Reading a minibinder's interface with a Phytoplasma YlxR domain-containing protein

The target, a YlxR domain-containing protein from Phytoplasma (possibly one domain of it): MVKKAFLPKDILRTCIASRQKKPKKELIRVAISNQGVISLDLEQKLTGRGAYFILNNENLLLIQQKKLLDKKLKSFVDEKIYKQLWDLLN

The starting design, a minibinder of 67 residues: GPEEEELNSPETIKAIEFILRIARDFVEEDGDLRKARRILAELIKNGGKSRRGRVLFKEFDAWLNAQ

Co-folded model of the target and the binder:
Amino acid sequence: MVKKAFLPKDILRTCIASRQKKPKKELIRVAISNQGVISLDLEQKLTGRGAYFILNNENLLLIQQKKLLDKKLKSFVDEKIYKQLWDLLN
Amino acid sequence: GPEEEELNSPETIKAIEFILRIARDFVEEDGDLRKARRILAELIKNGGKSRRGRVLFKEFDAWLNAQ
């Protein structure tokens, strides 16, 4: 508890939907590996390019409407990723 | 108005159709009618002002009730 104030532990990331900066632990991460495999990265331990966002219904709709995951990851994002996100949300 | 025009845009309608396909998959693949109804309810909450969206919601609701 006390030592947290002296360590830069809160790494910030920008939510691709709202554009707000939040500690990455408060965001959902979807990552693409160097092999091109896109995965929901719940533990945030996968290597590769990541897209971060606040998972709520408004943001997920916007992400799908504007292809924000596809743009951030520079790859086609398959329907199964979106099904996993909707499963988590609902 | 501009807000209504964006809500009826092809991009928004395609996103709604995509999400409803996901909801259908929960029913057809997992047998989870409750999750599909919850997804529909959230879409209505967030996209219910869209005239074209409301048509899709009514059609999907009718499909759910027939399951």

The site is mostly helical. On one side lie the target's N57, L61, Q64, Q65 and K66, and on the other its aromatic Y82 and W86, its charged E79, K83 and D87, and the loop residue N90. The binder meets this surface mainly with its second and third helices.

All structures and binding effects here are computed, and only experiments could confirm them. Each round compares a variant with the parent, meaning the best design so far, and a change is carried forward only when its variant becomes the parent.

Round 1. What happens with F to E at position 18, in the binder's second helix?

Prediction: The variant is inferior by the score. In the parent, F18 rests against the target's E79 and Y82, whereas the variant cannot be placed reliably. A plausible cause is repulsion between the new carboxylate and target E79.

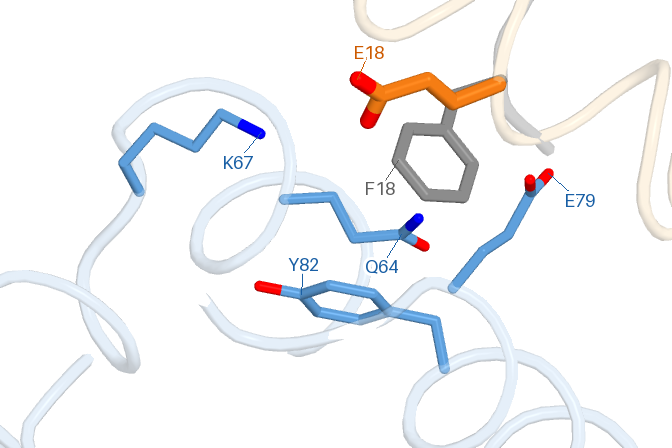
F to E at position 18, with the old side chain gray, the new one orange and target residues Q64, K67, E79 and Y82 blue. Here and below, any dashes link polar atoms that lie close in one sampled model; the text goes by what most predictions agree on, which may be fewer bonds.

Round 2. How does the binder fare with E to H at position 11 and R to Y at position 21, both in the second helix?

Prediction: By the score, this pair is inferior. Binder E11 only grazes target Q65, while R21 lies against target E79 and forms a salt bridge with it. The variant's contacts are uncertain. Losing that bridge may be the cost, although the two changes are not separated.

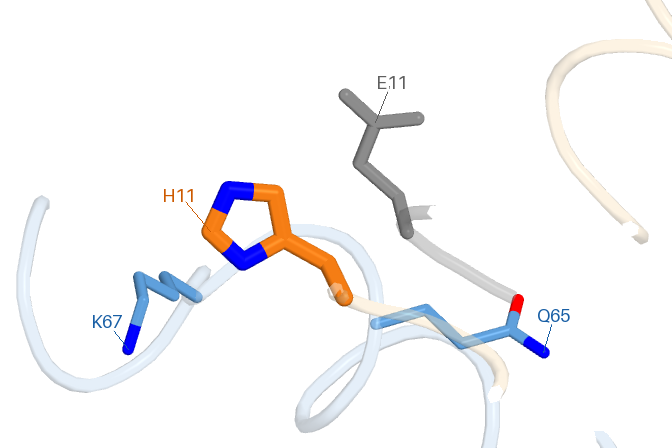
E to H at position 11, near target Q65 and K67.

Round 3. What follows from A to V at position 15 together with R to E at position 38?

Prediction: The result is inferior to the parent by the score. Binder A15, in the second helix, touches target Q65, and R38, in the third, leans on target N90 and hydrogen bonds to its backbone. No dependable pose emerges. Valine adds bulk and glutamate cannot donate arginine's hydrogen bond, so either could be responsible.

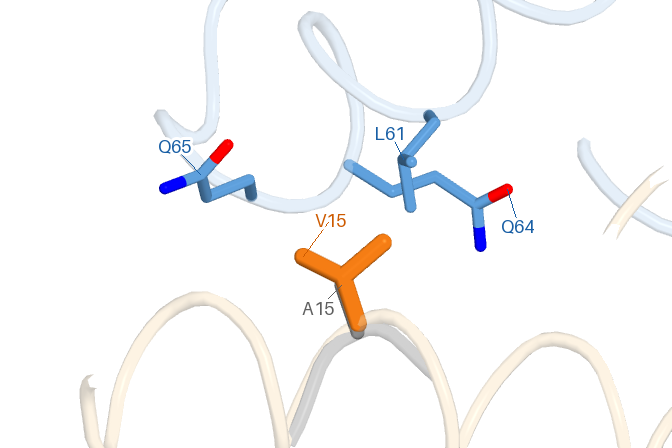
A to V at position 15, overlaid on the parent's pose, with target L61, Q64 and Q65.

Round 4. What if the second helix takes F to L at position 18 and F to S at position 26?

Prediction: The score ranks this variant as inferior. The parent's F18 contacts target E79 and Y82, and its F26 contacts target K83 and D87. Both rings go at once and the new arrangement is unresolved, so the loss cannot be assigned to either.

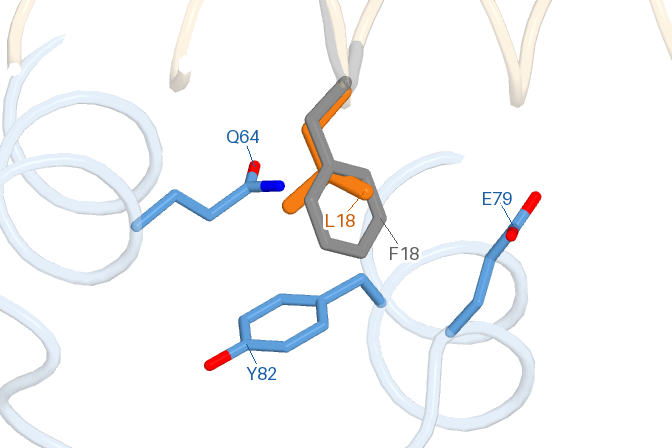
F to L at position 18, overlaid on the parent's pose, with target Q64, E79 and Y82.

Round 5. What is the effect of D to S at position 25, in the second helix?

Prediction: This change is superior by the score, and the variant becomes the parent. Binder D25 touches target K83 but also holds a negative charge close to target E79. S25 is neutral and hydrogen bonds to K83. Relief of the repulsion probably explains the gain, which comes even though binder I22 loses contact with E79.

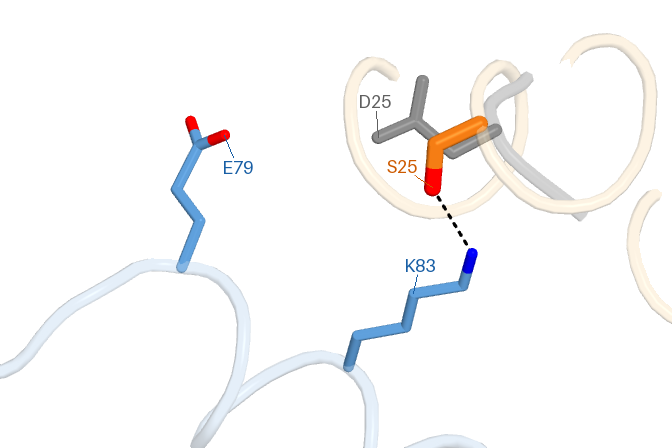
D to S at position 25, beside target E79 and K83.

Round 6. With S25 in place, how do A to V at position 15 and F to H at position 26 compare?

Prediction: Together they are far inferior by the score. In the parent, A15 meets target Q65 and F26 lies on target K83 and D87, but the variant has no trustworthy placement. Histidine's smaller, more polar ring may pack less well, or valine may crowd its neighbor. Neither is tested alone.

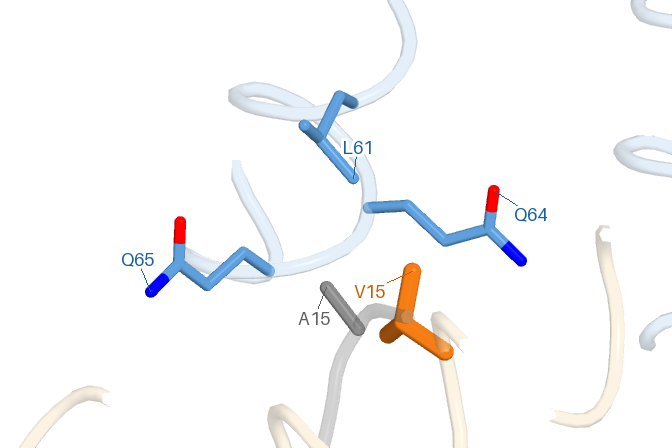
A to V at position 15, with target L61, Q64 and Q65.

Round 7. What about F to I at position 26 on its own?

Prediction: Isoleucine is far inferior by the score. The parent's ring covers target K83 and D87, and without it the binder finds no clear pose. Hydrophobicity alone seems insufficient, perhaps because a short, branched side chain lacks phenylalanine's reach and flat face.

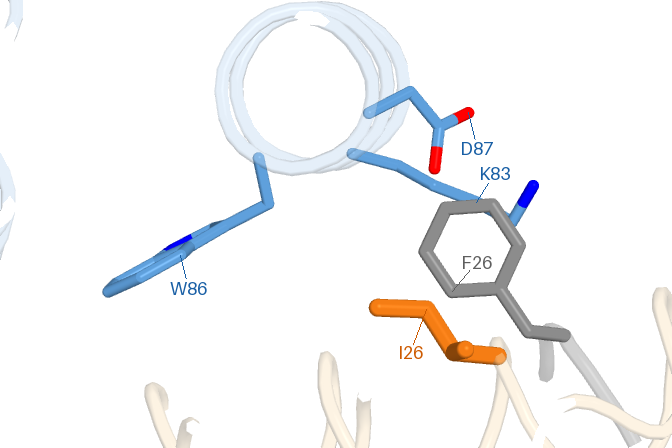
F to I at position 26, with target K83, W86 and D87.

Round 8. Where do E to D at position 6 and F to L at position 26 leave the design?

Prediction: They leave it far inferior by the score. Binder E6, in the first helix, hydrogen bonds to target Q65 and pairs with target K66, and the shorter aspartate may not reach them. Leucine, meanwhile, removes the ring from target K83 and D87. With the variant's contacts unknown, both explanations remain open.

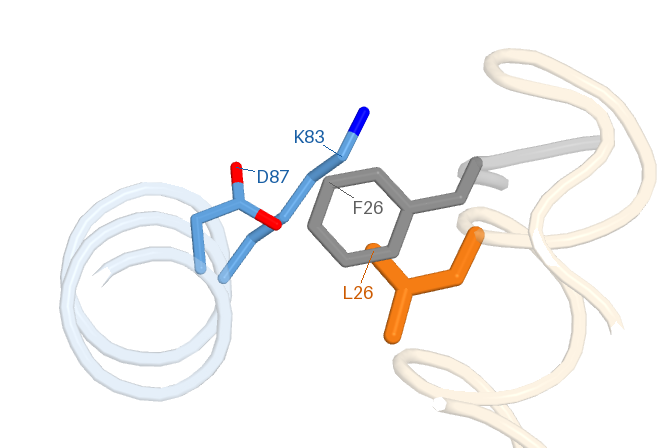
F to L at position 26, next to target K83 and D87.

Round 9. What comes of I to V at position 19 and S to N at position 25, both in the second helix?

Prediction: The variant is inferior by the score. Binder I19 touches target L61, Q64 and W86, while the shorter V19 keeps only W86. Binder N25 retains the hydrogen bond to target K83 and also presses against it. Elsewhere, binder L43 gains contact with target L61, and binder E29 loses its salt bridge to K83. Thinner packing or the missing bridge could account for the decline.

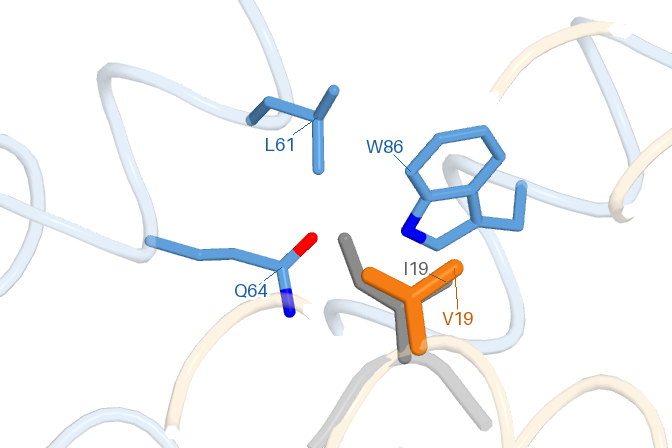
I to V at position 19, among target L61, Q64 and W86.

Round 10. How does K to L at position 35, in the third helix, turn out?

Prediction: By the score it is far inferior. Binder K35 forms a salt bridge with target D87 and touches target N90. The variant cannot be positioned with confidence, but leucine has no charge to offer D87, which suggests that the pairing matters.

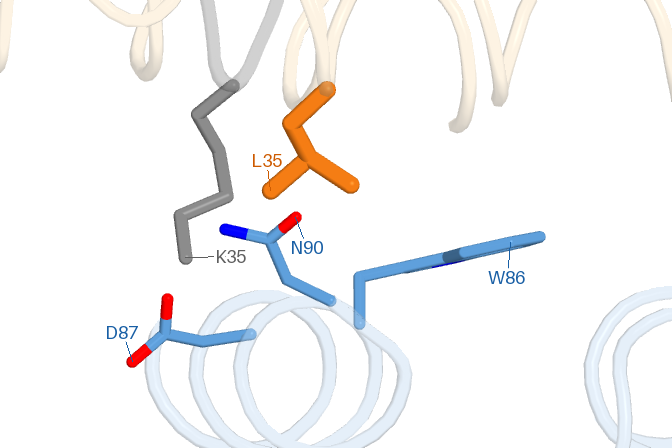
K to L at position 35, with target W86, D87 and N90.

Round 11. What does I to Q at position 22, in the second helix, do?

Prediction: Glutamine proves far inferior by the score. Binder I22 nestles among target Y82, K83 and W86, and no reliable contacts are available for its replacement. A polar amide is probably a poor match for this largely aromatic patch, where burial would cost it hydrogen bonds to water.

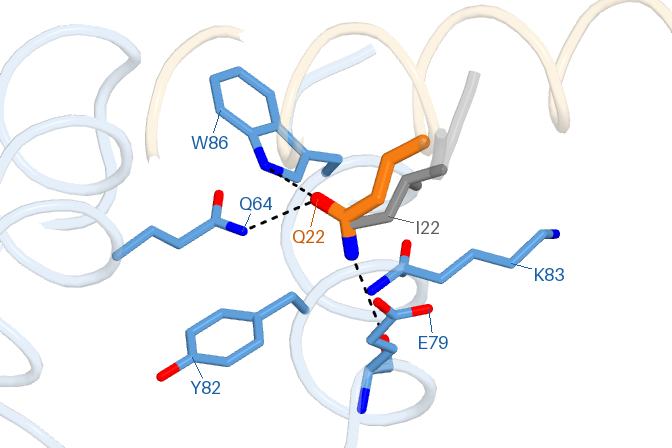
I to Q at position 22, with target residues including Y82, K83 and W86.

Round 12. How does F to Y at position 18 compare with the parent?

Prediction: The two are about level by the score, so the parent stays. In this parent F18 touches target Q64, E79 and Y82, and Y18 keeps the latter two. Binder I22 regains target E79, and binder K35 adds a hydrogen bond to the backbone of target D87. These shifts bring no clear net benefit.

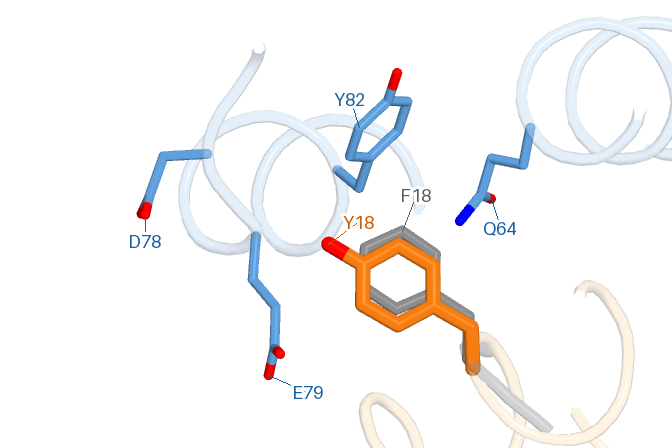
F to Y at position 18, with target Q64, D78, E79 and Y82.

Round 13. And what of F to S at position 18?

Prediction: Serine is far superior by the score, and the new parent carries both S18 and S25. The ring's packing against target Q64, E79 and Y82 gives way to hydrogen bonds with Q64 and E79. A small, neutral hydroxyl appears to suit these polar neighbors. That reading also fits glutamate, which brings a like charge, and tyrosine, which holds its hydroxyl much farther out.

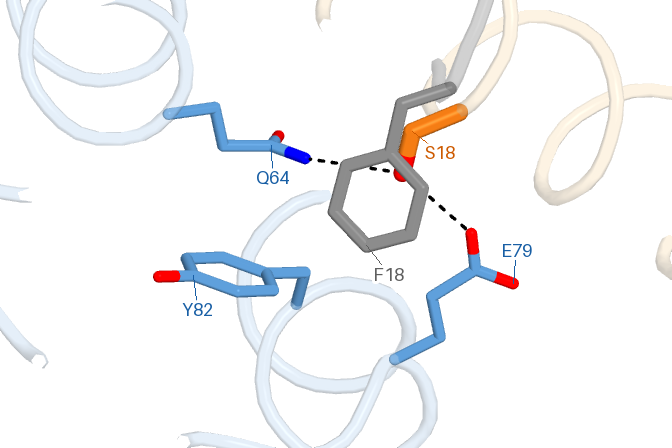
F to S at position 18, with target Q64, E79 and Y82.

Round 14. What happens when this parent takes F to D at position 26?

Prediction: The outcome is far inferior by the score. Binder F26 now lies across target K83, W86 and D87, while the variant's pose is undetermined. Aspartate gives up the broad nonpolar surface and may also repel D87.

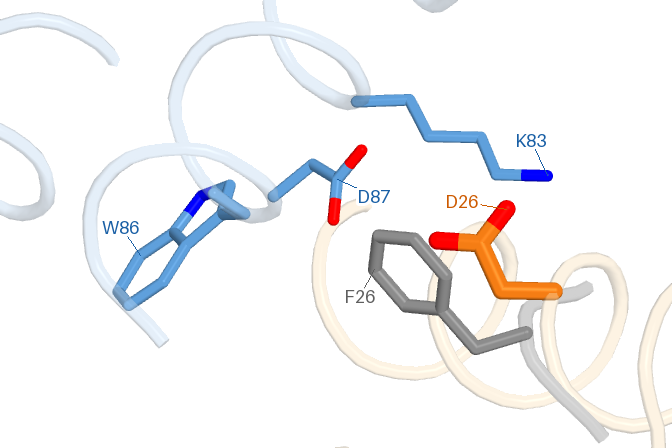
F to D at position 26, overlaid on the parent's pose, with target K83, W86 and D87.

Round 15. How does F to R at position 26 fare?

Prediction: Arginine, too, is far inferior by the score. Binder R26 touches target D87 and forms a salt bridge with it, but the ring's contacts with target K83 and W86 disappear, as does the hydrogen bond from binder S25 to K83. The new charge pair apparently cannot repay those losses.

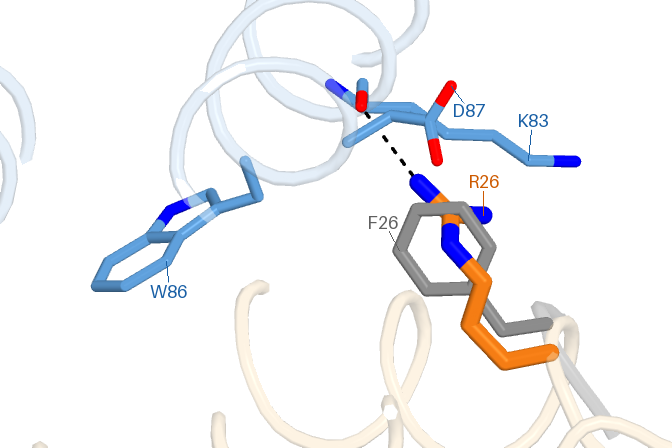
F to R at position 26, beside target K83, W86 and D87.

Round 16. What results from I to F at position 22 with K to E at position 35?

Prediction: The score places the pair as far inferior. Binder I22 sits among target Y82, K83 and W86. Binder K35 touches target D87 and N90, with a salt bridge to the former and a hydrogen bond to the latter's backbone. The variant yields no credible pose. Crowding by the ring and repulsion from D87 are both possible, and this round cannot tell them apart.

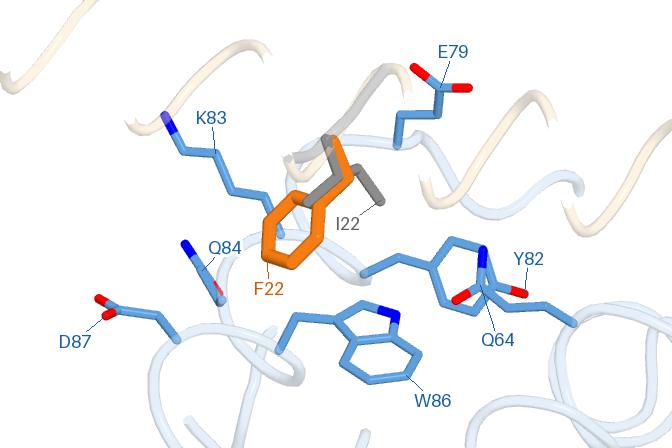
I to F at position 22, overlaid on the parent's pose, with target residues including Y82, K83 and W86.

Round 17. What about E to T at position 42 and G to F at position 47, both in the third helix?

Prediction: This variant is far superior by the score, and both changes are kept. Binder E42 touches and hydrogen bonds to target N57, whereas T42 fits against target N57, L61 and W86. Binder G47 has no steady partner, but F47 reaches target L61 and Q65, and binder N46 also gains contact with L61. Fuller burial of the nonpolar surface around L61 is a likely reason, though the credit belongs to the pair.

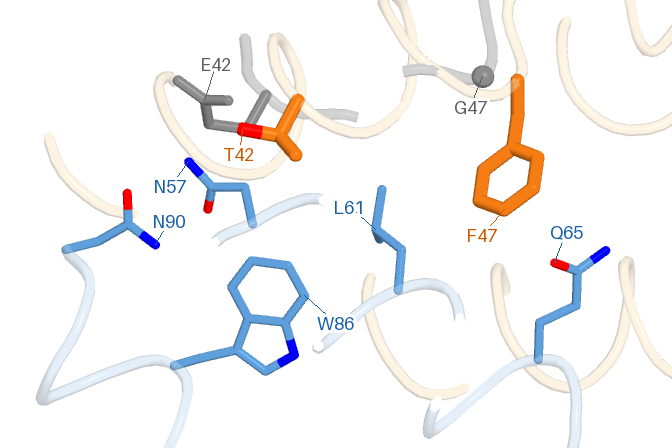
E to T at position 42 and G to F at position 47, with target N57, L61, Q65, W86 and N90.

The best design overall comes from round 17: GPEEEELNSPETIKAIESILRIARSFVEEDGDLRKARRILATLIKNFGKSRRGRVLFKEFDAWLNAQ

It differs from the start in carrying S18, S25, T42 and F47. It is far superior to the start by the score, and its interface is predicted with confidence.

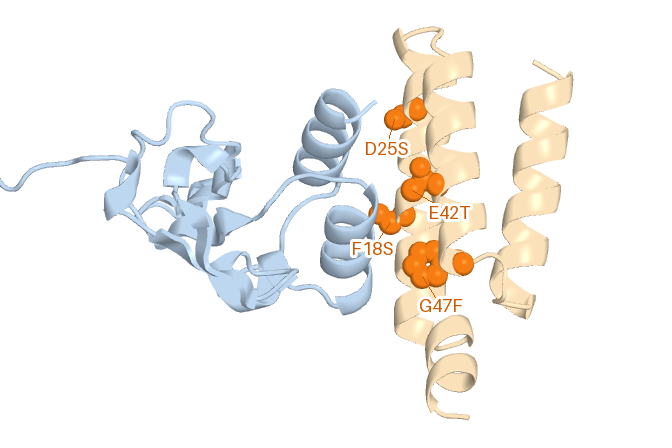
The whole final complex, with the target pale blue, the binder pale orange and the side chains that differ from the start as orange spheres.

For this target, the predictions favor a nonpolar center of well-matched shapes. Binder I19, I22, F26 and I39 gather around target W86, with I22 also meeting target Y82 and K83. Single changes support isoleucine over glutamine at position 22, and phenylalanine over isoleucine, aspartate or arginine at position 26. Binder T42 and F47, taken together, extend the packing over target L61.

Around that center, the predictions favor small, neutral hydrogen bonding side chains at binder positions 18 and 25, facing target E79 and K83, and a positive charge at position 35, facing target D87. The final model also pairs binder R21 with target E79, binder E29 and D30 with target K83, binder E6 with target K66 and binder K45 with target E58, while binder R38 bonds to the backbone of target N90. No round isolates these supporting contacts.

For predicted binding, the things to avoid are acidic side chains at binder positions 18 and 25 near target E79, a polar side chain at position 22, loss of the charge at position 35, and giving up the phenyl ring at position 26, even in exchange for a salt bridge.